# Mutating a nanobody against a YjbQ family protein

Target, a YjbQ family protein or one domain of it: METTAPEQHRDLTDAVRDVVRRSGLASGLCHVMVLHSTAAVVVNETDDPNIGTDISVALDRAIPDRDGWLHDRIDDNASAHIKAALLGPSELVPVRDGELVLGTWQRIILMEFDGPRKRKVHVQLLPS

Starting nanobody (VHH): QVQLQESGGGLVQAGGSLRLSCAASGSNVANRSMGWYRQAPGKQREFVAISVLVIEYVAGSVKGRFTISRDNAKNTVYLQMNSLEPEDTAVYYCNVDLGSGEYWGQGTQVTVSA

A model of the two together, with the target as the first chain:
């Protein structure tokens, strides 16, 4: 799966629900981790898509591209690494009665900071 | 209307490998949930693997041995099966969820001899 823009957000919630349902897990924990250092996973809202945009804009203001970062001497993507590190690569979501335990507006979101790129997300299920 | 065609099944000795293909026609499946299931004689159909968006997941019984992958240019999903065991013998089915419903292929027989 490839992202399609330099910065982008993608709602993973229904895909993760599908994994949980097909696995047969009734109760436990679901860990969702992007396997890349320039992308992140957050739980936030997507019903208003402006929230994802505002997150990206706020991070751009705080962590500008090419602002003297040492890693830019190698790959010209230091800001993407920093943004991903601040948000984190993973979320842990409870499972109850075969369903993800999320509030009404909570979604599992892939945040891309260095796209377009092929991205992998690992789902690990832990029974309880 | 999507149509799914599995191929790549056959007879293989224990410890061997096979690669199953599922080619889709009649609809673009690039961002759809596609999976593999299997059914052995006298048993219920069981989940094997799923590919959806950036996520690939395999059932615990085949973890480390089977891998699911996709070639969107060919509108095809694959199941790489390594270290095959006699208990992997089954008809393997591909499916896709288009939101309007699930669609299934005809299945391909995999037989693993001791």
């Amino acid at each position: 799966m490839e992202t399609t823009a330099p910065e982008q957000h993608r709602d993973l919630t229904d895909a993760v629900r599908d994994v949980v349902r097909r696995s047969g897990l009734a109760s436990g924990l679901c860990h969702v981790m992007v396997l890349h250092s320039t992308a992140a996973v957050v739980v936030n809202e997507t019903d208003d898509p402006n929230i994802g945009t505002d997150i990206s804009v706020a991070l751009d203001r705080a962590i500008p591209d090419r602002d003297g970062w040492l890693h830019d001497r190698i790959d010209d993507n230091a800001s993407a690494h920093i943004k991903a590190a601040l948000l984190g690569p993973s979320e842990l979501v409870p499972v109850r009665d075969g369903e993800l335990v999320l509030g009404t507006w909570q979604r599992i979101i892939l945040m891309e900071f260095d796209g377009p790129r092929k991205r992998k997300v690992h789902v690990q299920l832990l029974p309880s | 209307q999507v149509q799914l065609q599995e191929s790549g099944g056959g007879l293989v000795q224990a410890g061997g490998s096979l690669r199953l293909s599922c080619a889709a026609s009649g609809s673009n499946v690039a961002n759809r949930s596609m999976g593999w299931y299997r059914q052995a004689p006298g048993k219920q159909r069981e989940f094997v693997a799923i590919s959806v968006l950036v996520i690939e997941y395999v059932a615990g019984s085949v973890k480390g041995r089977f891998t699911i992958s996709r070639d969107n240019a060919k509108n095809t999903v694959y199941l790489q099966m390594n270290s095959l065991e006699p208990e992997d013998t089954a008809v393997y089915y591909c499916n896709v969820d288009l939101g309007s419903g699930e669609y299934w292929g005809q299945g391909t027989q995999v037989t693993v001899s001791a």

Residues are numbered sequentially along each chain, not by an antibody scheme. All structures and effects came from computer prediction, and none was confirmed by experiment.

The site comprised a target helix bearing A15, V16, D18, V19, R22 and S23, neighbouring strand residues V121, V123 and L125, and loop residues M1 and R119. The nanobody's CDR2 lay across this surface, with V54 forming a backbone hydrogen bond to target V121. On the helix's polar side, nanobody S33 hydrogen-bonded to target D18, while nanobody Y37, F47, I50 and E102 gathered around target R22.

Each variant was compared with the parent sequence, meaning the best design up to that point. Every mutation was in the nanobody.

## 1. V52R

V52R, in CDR2, was predicted to be damaging. The valine had rested against target A15, whereas the arginine variant could not be placed reliably on the target. A long, charged side chain probably fitted poorly so close to the helix.

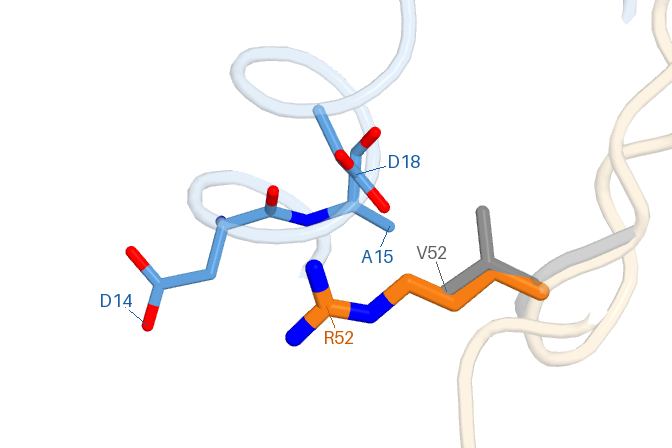
V52R laid onto the parent's pose near target D14, A15 and D18, with the old side chain gray, the new one orange and target residues blue. These views use one predicted model apiece and draw its polar contacts as dashes; the description keeps to bonds found in a majority of the models.

## 2. N31Y

The CDR1 mutation N31Y was predicted to be tolerated. Asparagine had only grazed target M1, and tyrosine packed against it, while nanobody S33 and N95 gained hydrogen bonds to target R22. These additions brought no clear benefit, so the parent sequence stayed.

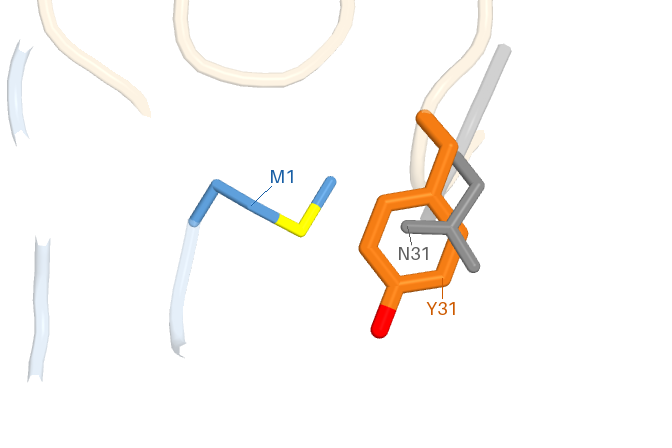
N31Y beside target M1.

## 3. L53I

Prediction marked L53I, in CDR2, as damaging. Leucine had touched target M1 and A15, but with its isomer no dependable binding arrangement emerged. Isoleucine branches closer to the backbone, which may have disturbed the loop, though the contacts did not settle the cause.

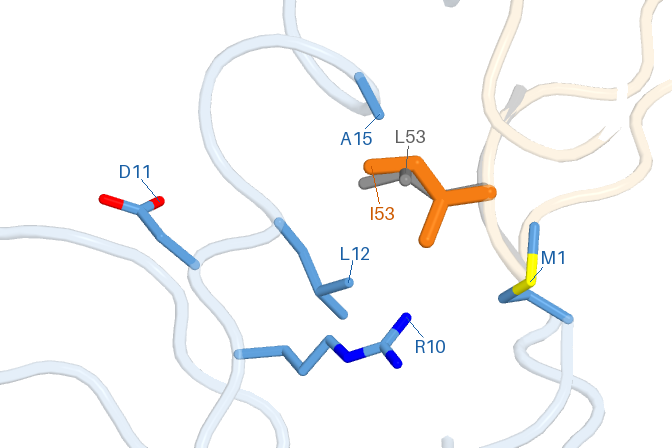
L53I with target M1, R10, L12 and A15.

## 4. Y57F

Y57F, also in CDR2, was predicted to be neutral and was not kept. Phenylalanine covered target V19, S23 and L125 just as tyrosine had, suggesting that the ring did the work and the hydroxyl was dispensable.

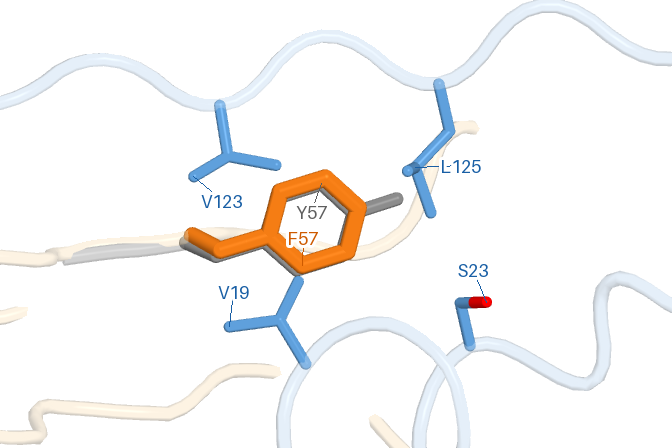
Y57F near target V19, S23, V123 and L125.

## 5. I55V

Shortening the CDR2 isoleucine with I55V had a damaging predicted effect. I55 had nestled among target A15, V16, V121 and V123, where helix met strand. With valine the complex became uncertain, perhaps because losing even one carbon left this hydrophobic groove underfilled.

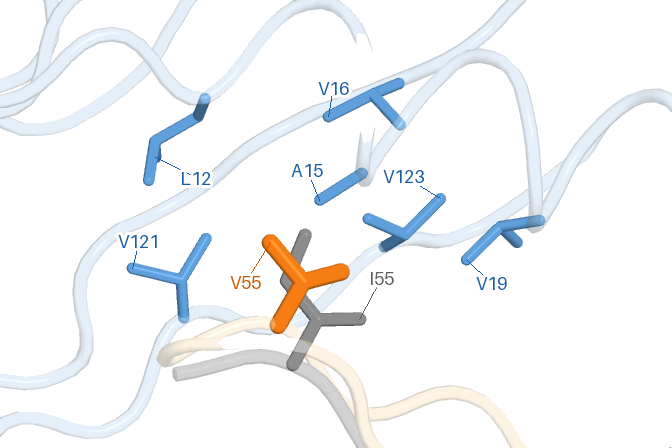
I55V among target A15, V16, V121 and V123.

## 6. V52E

V52E was predicted to be damaging. The valine's contact with target A15 gave way to a model with no trustworthy placement. Since both charges had now fared poorly here, size or polarity seemed a likelier cause than the sign of the charge.

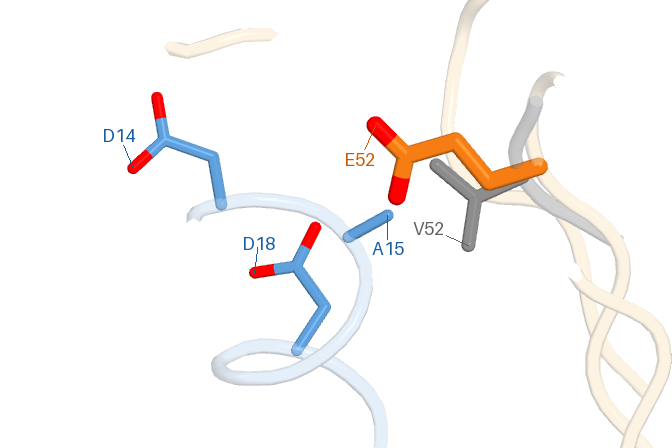
V52E near target D14, A15 and D18.

## 7. N95T

In CDR3, N95T was predicted to be tolerated, and the parent sequence was retained. Both small polar side chains merely brushed target R22, so the exchange probably had little to disturb.

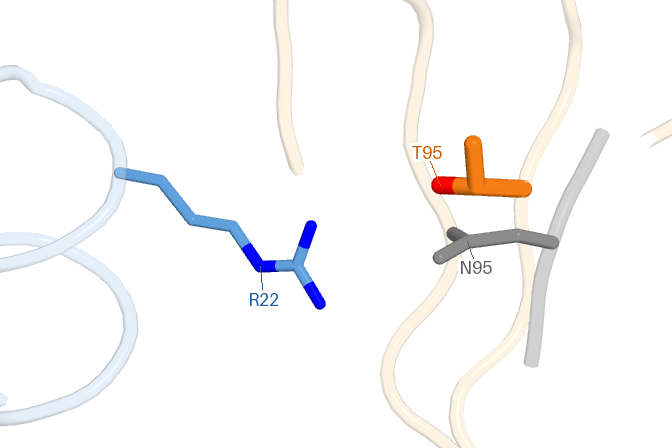
N95T beside target R22.

## 8. I50M

The predicted effect of I50M, in CDR2, was neutral, and it was not adopted. Methionine kept isoleucine's contacts with target D18 and R22 and also reached V19. Nanobody S33 gained a hydrogen bond to target R22 and V54 met target L12, but L53 left target A15. The flexible side chain apparently rearranged the packing without improving it.

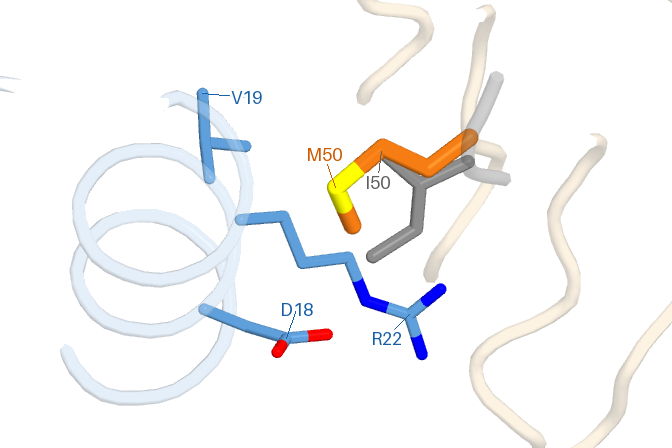
I50M with target D18, V19 and R22.

## 9. I55W

I55W came out as damaging in the prediction. Isoleucine had fitted between target A15, V16, V121 and V123, while tryptophan left the nanobody's position unresolved. Together with I55V, this suggested a groove with a narrow size preference.

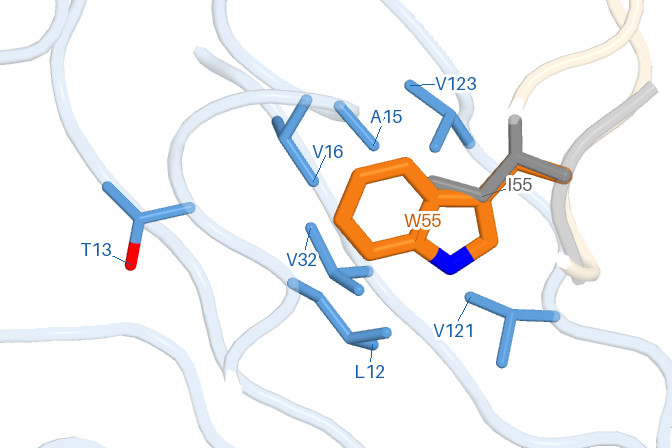
I55W laid onto the parent's pose among target A15, V16, V121 and V123.

## 10. I50Y

Introducing a ring through I50Y was predicted to be damaging. Isoleucine had lain against target D18 and R22, and the tyrosine variant yielded no credible complex. A rigid ring probably crowded the helix where methionine could bend aside.

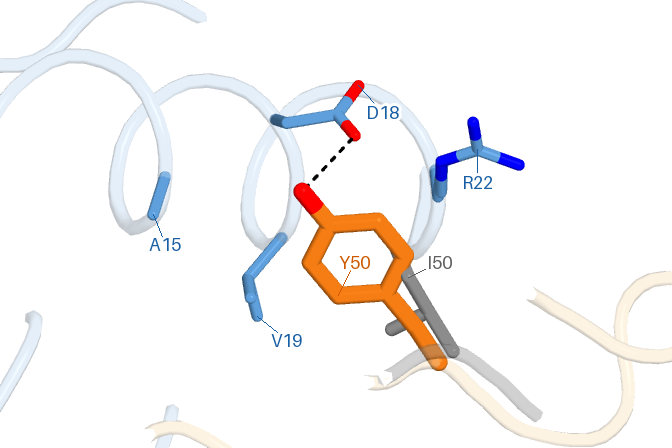
I50Y near target A15, D18, V19 and R22.

## 11. V52F

For V52F, the prediction was damaging. In place of valine's contact with target A15, there was no well-defined binding mode. Phenylalanine is nonpolar, so charge alone could not explain the results at this position. Arginine, glutamate and phenylalanine are all larger than valine, which pointed to limited room.

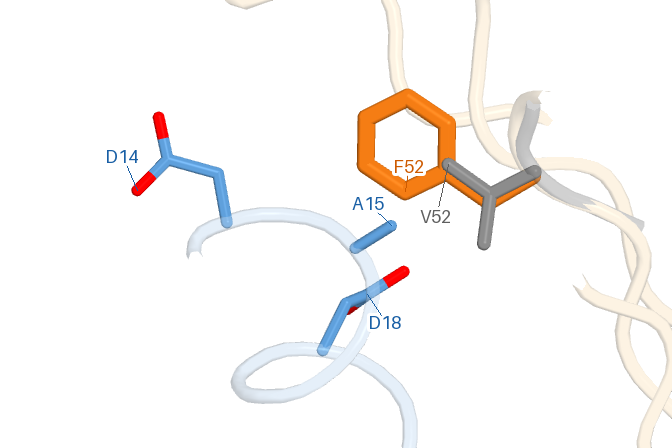
V52F near target D14, A15 and D18.

## 12. V54M

V54M, in CDR2, was predicted to be strongly advantageous and became the parent sequence. Methionine preserved valine's packing with target M1, R119 and V121, as well as the backbone hydrogen bond to V121, and extended to R10 and L110. Nanobody S33 and N95 also gained hydrogen bonds to target R22, but these had appeared with N31Y to no clear benefit. The likelier explanation was that the longer side chain filled nonpolar space beyond valine's reach.

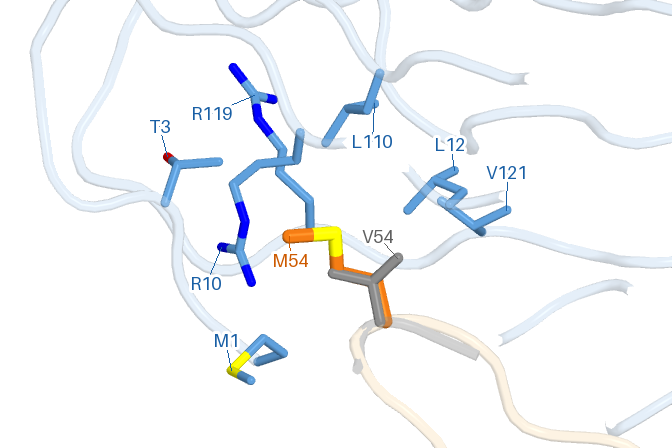
V54M with target M1, R10, L110, R119 and V121.

## 13. L53D

Added to V54M, L53D was predicted to be advantageous and was carried forward. Leucine had packed against target A15 in this parent, whereas aspartate formed a salt bridge with target R10. The charge pair apparently outweighed both that packing and the loss of nanobody N95's hydrogen bond to target R22. Isoleucine, the more conservative replacement, had offered no such pairing.

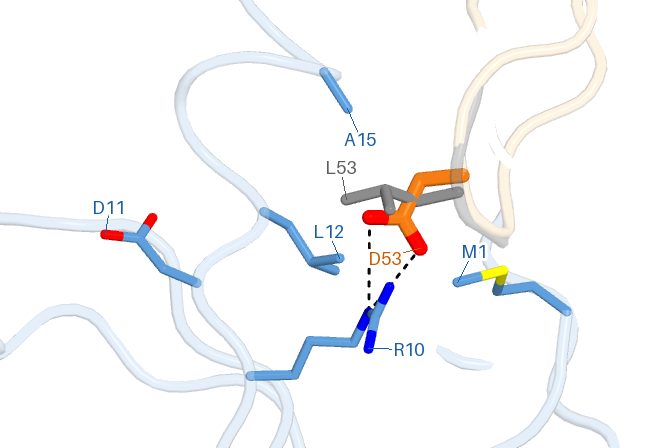
L53D with target M1, R10, L12 and A15.

## 14. L98I

The CDR3 mutation L98I was predicted to be tolerated, leaving the parent sequence unchanged. Neither side chain made lasting contact with the target. Nanobody N95 regained its hydrogen bond to target R22, again without evident benefit.

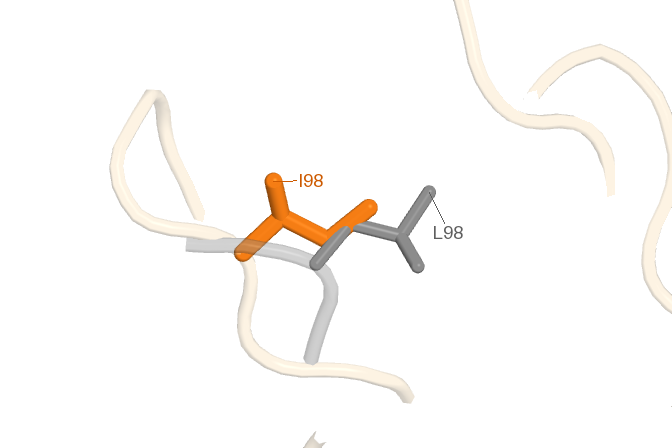
L98I, with no target residue close enough to be drawn.

## 15. N31S

N31S made little predicted difference and was set aside. Asparagine packed against target M1 in this parent, and serine scarcely reached it. With both larger and smaller residues tolerated, that contact seemed to matter little.

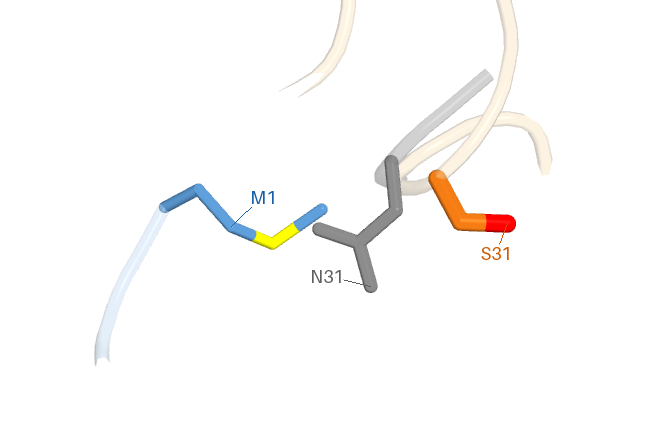
N31S beside target M1.

## 16. I50V

Prediction found I50V advantageous, and it joined V54M and L53D in the parent sequence. Valine kept isoleucine's contact with target R22 but gave up D18. Nanobody F47 took over from Y57 in touching target S23, and N95 hydrogen-bonded to target R22. Less favorably, nanobody E102 lost its salt bridge to R22, and D97 approached the like-charged target D18. This mixed exchange did not clearly explain the gain, but a smaller side chain may have let the helix settle better, consistent with the result for tyrosine.

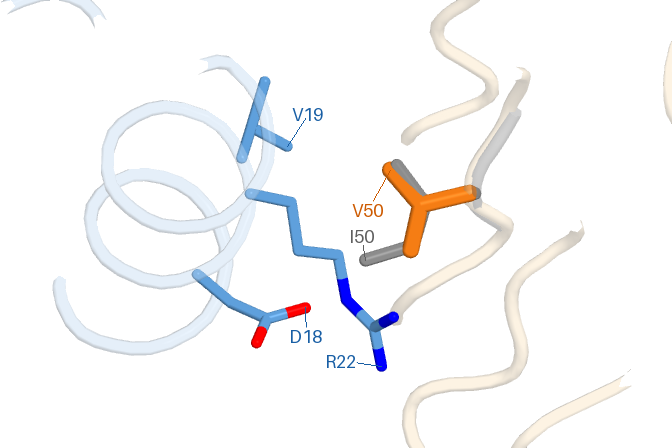
I50V with target D18, V19 and R22.

## 17. S33D

In CDR1, S33D was predicted to be severely damaging. Serine had hydrogen-bonded to target D18 and R22, while aspartate lost those bonds and placed a negative charge beside D18, probably causing repulsion. Nanobody Y57 shifted from target V123 to S23, F47 left S23, and D97 moved away from target D18.

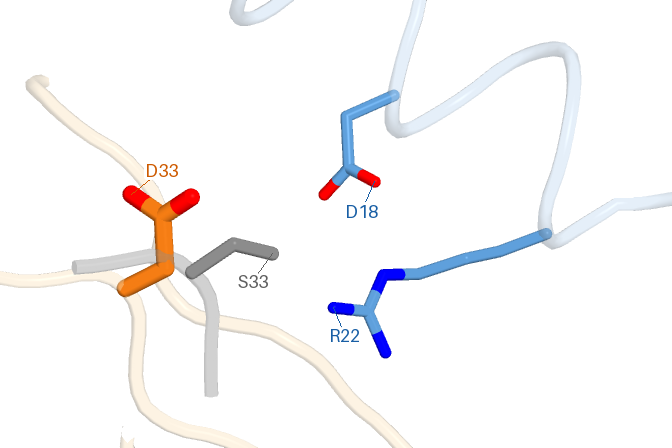
S33D with target D18 and R22.

## 18. Y57R

Y57R had a severely damaging predicted effect. Tyrosine had covered target V19, V123 and L125 in this parent, and with arginine no reliable complex was obtained. Given that phenylalanine was tolerated, this greasy patch seemed to suit an aromatic ring far better than a charge.

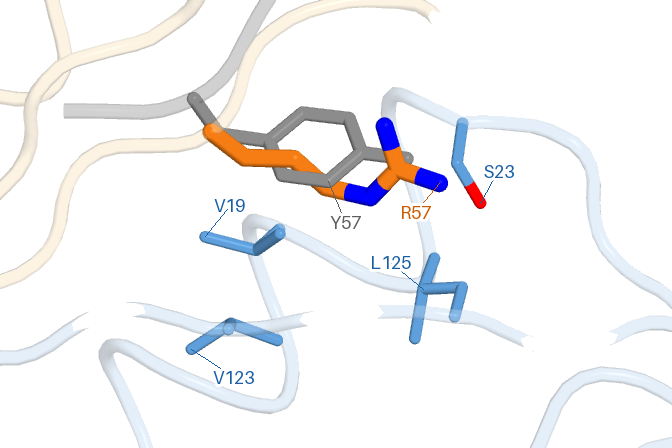
Y57R near target V19, S23, V123 and L125.

## What this target wants from a binder

The best design combined I50V, L53D and V54M. Its interface was confidently modelled, and it was predicted to be far better than the start.

Final nanobody: QVQLQESGGGLVQAGGSLRLSCAASGSNVANRSMGWYRQAPGKQREFVAVSVDMIEYVAGSVKGRFTISRDNAKNTVYLQMNSLEPEDTAVYYCNVDLGSGEYWGQGTQVTVSA

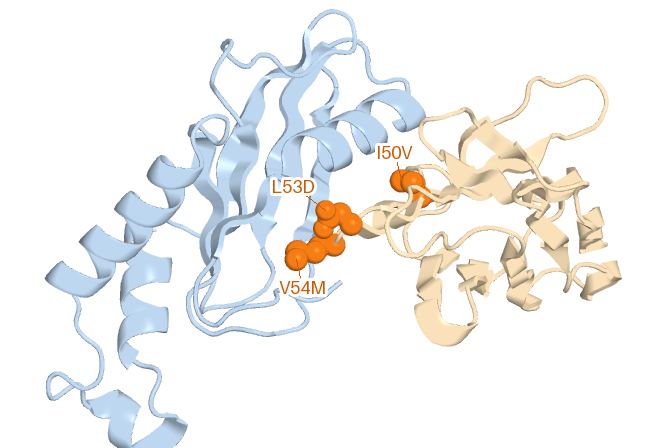
The final complex, with the target pale blue, the nanobody pale orange and side chains differing from the start as orange spheres.

The predictions favored a closely fitted, mostly hydrophobic CDR2. Methionine at 54 gave the largest gain, reaching target R10 and L110 while keeping the backbone bond to V121. Isoleucine suited 55 in the groove between helix and strand, and an aromatic ring suited 57 over target V19, V123 and L125. Compact valines were preferred at 50 and 52, against the helix.

Around this core, the predictions favored matched polar groups: aspartate at 53 for target R10, and neutral serine at 33 for target D18 and R22. Nanobody Y37 and F47 also engaged R22, D97 and E102 paired with target R21, and K63 hydrogen-bonded to target Q124, though none of these was tested by mutation. Positions 31, 95 and 98 accepted the replacements tried.

The predictions argued against larger residues at 52, a bulky ring at 50, isoleucine at 53, shrinking or enlarging 55, arginine at 57, and a negative charge at 33 beside target D18.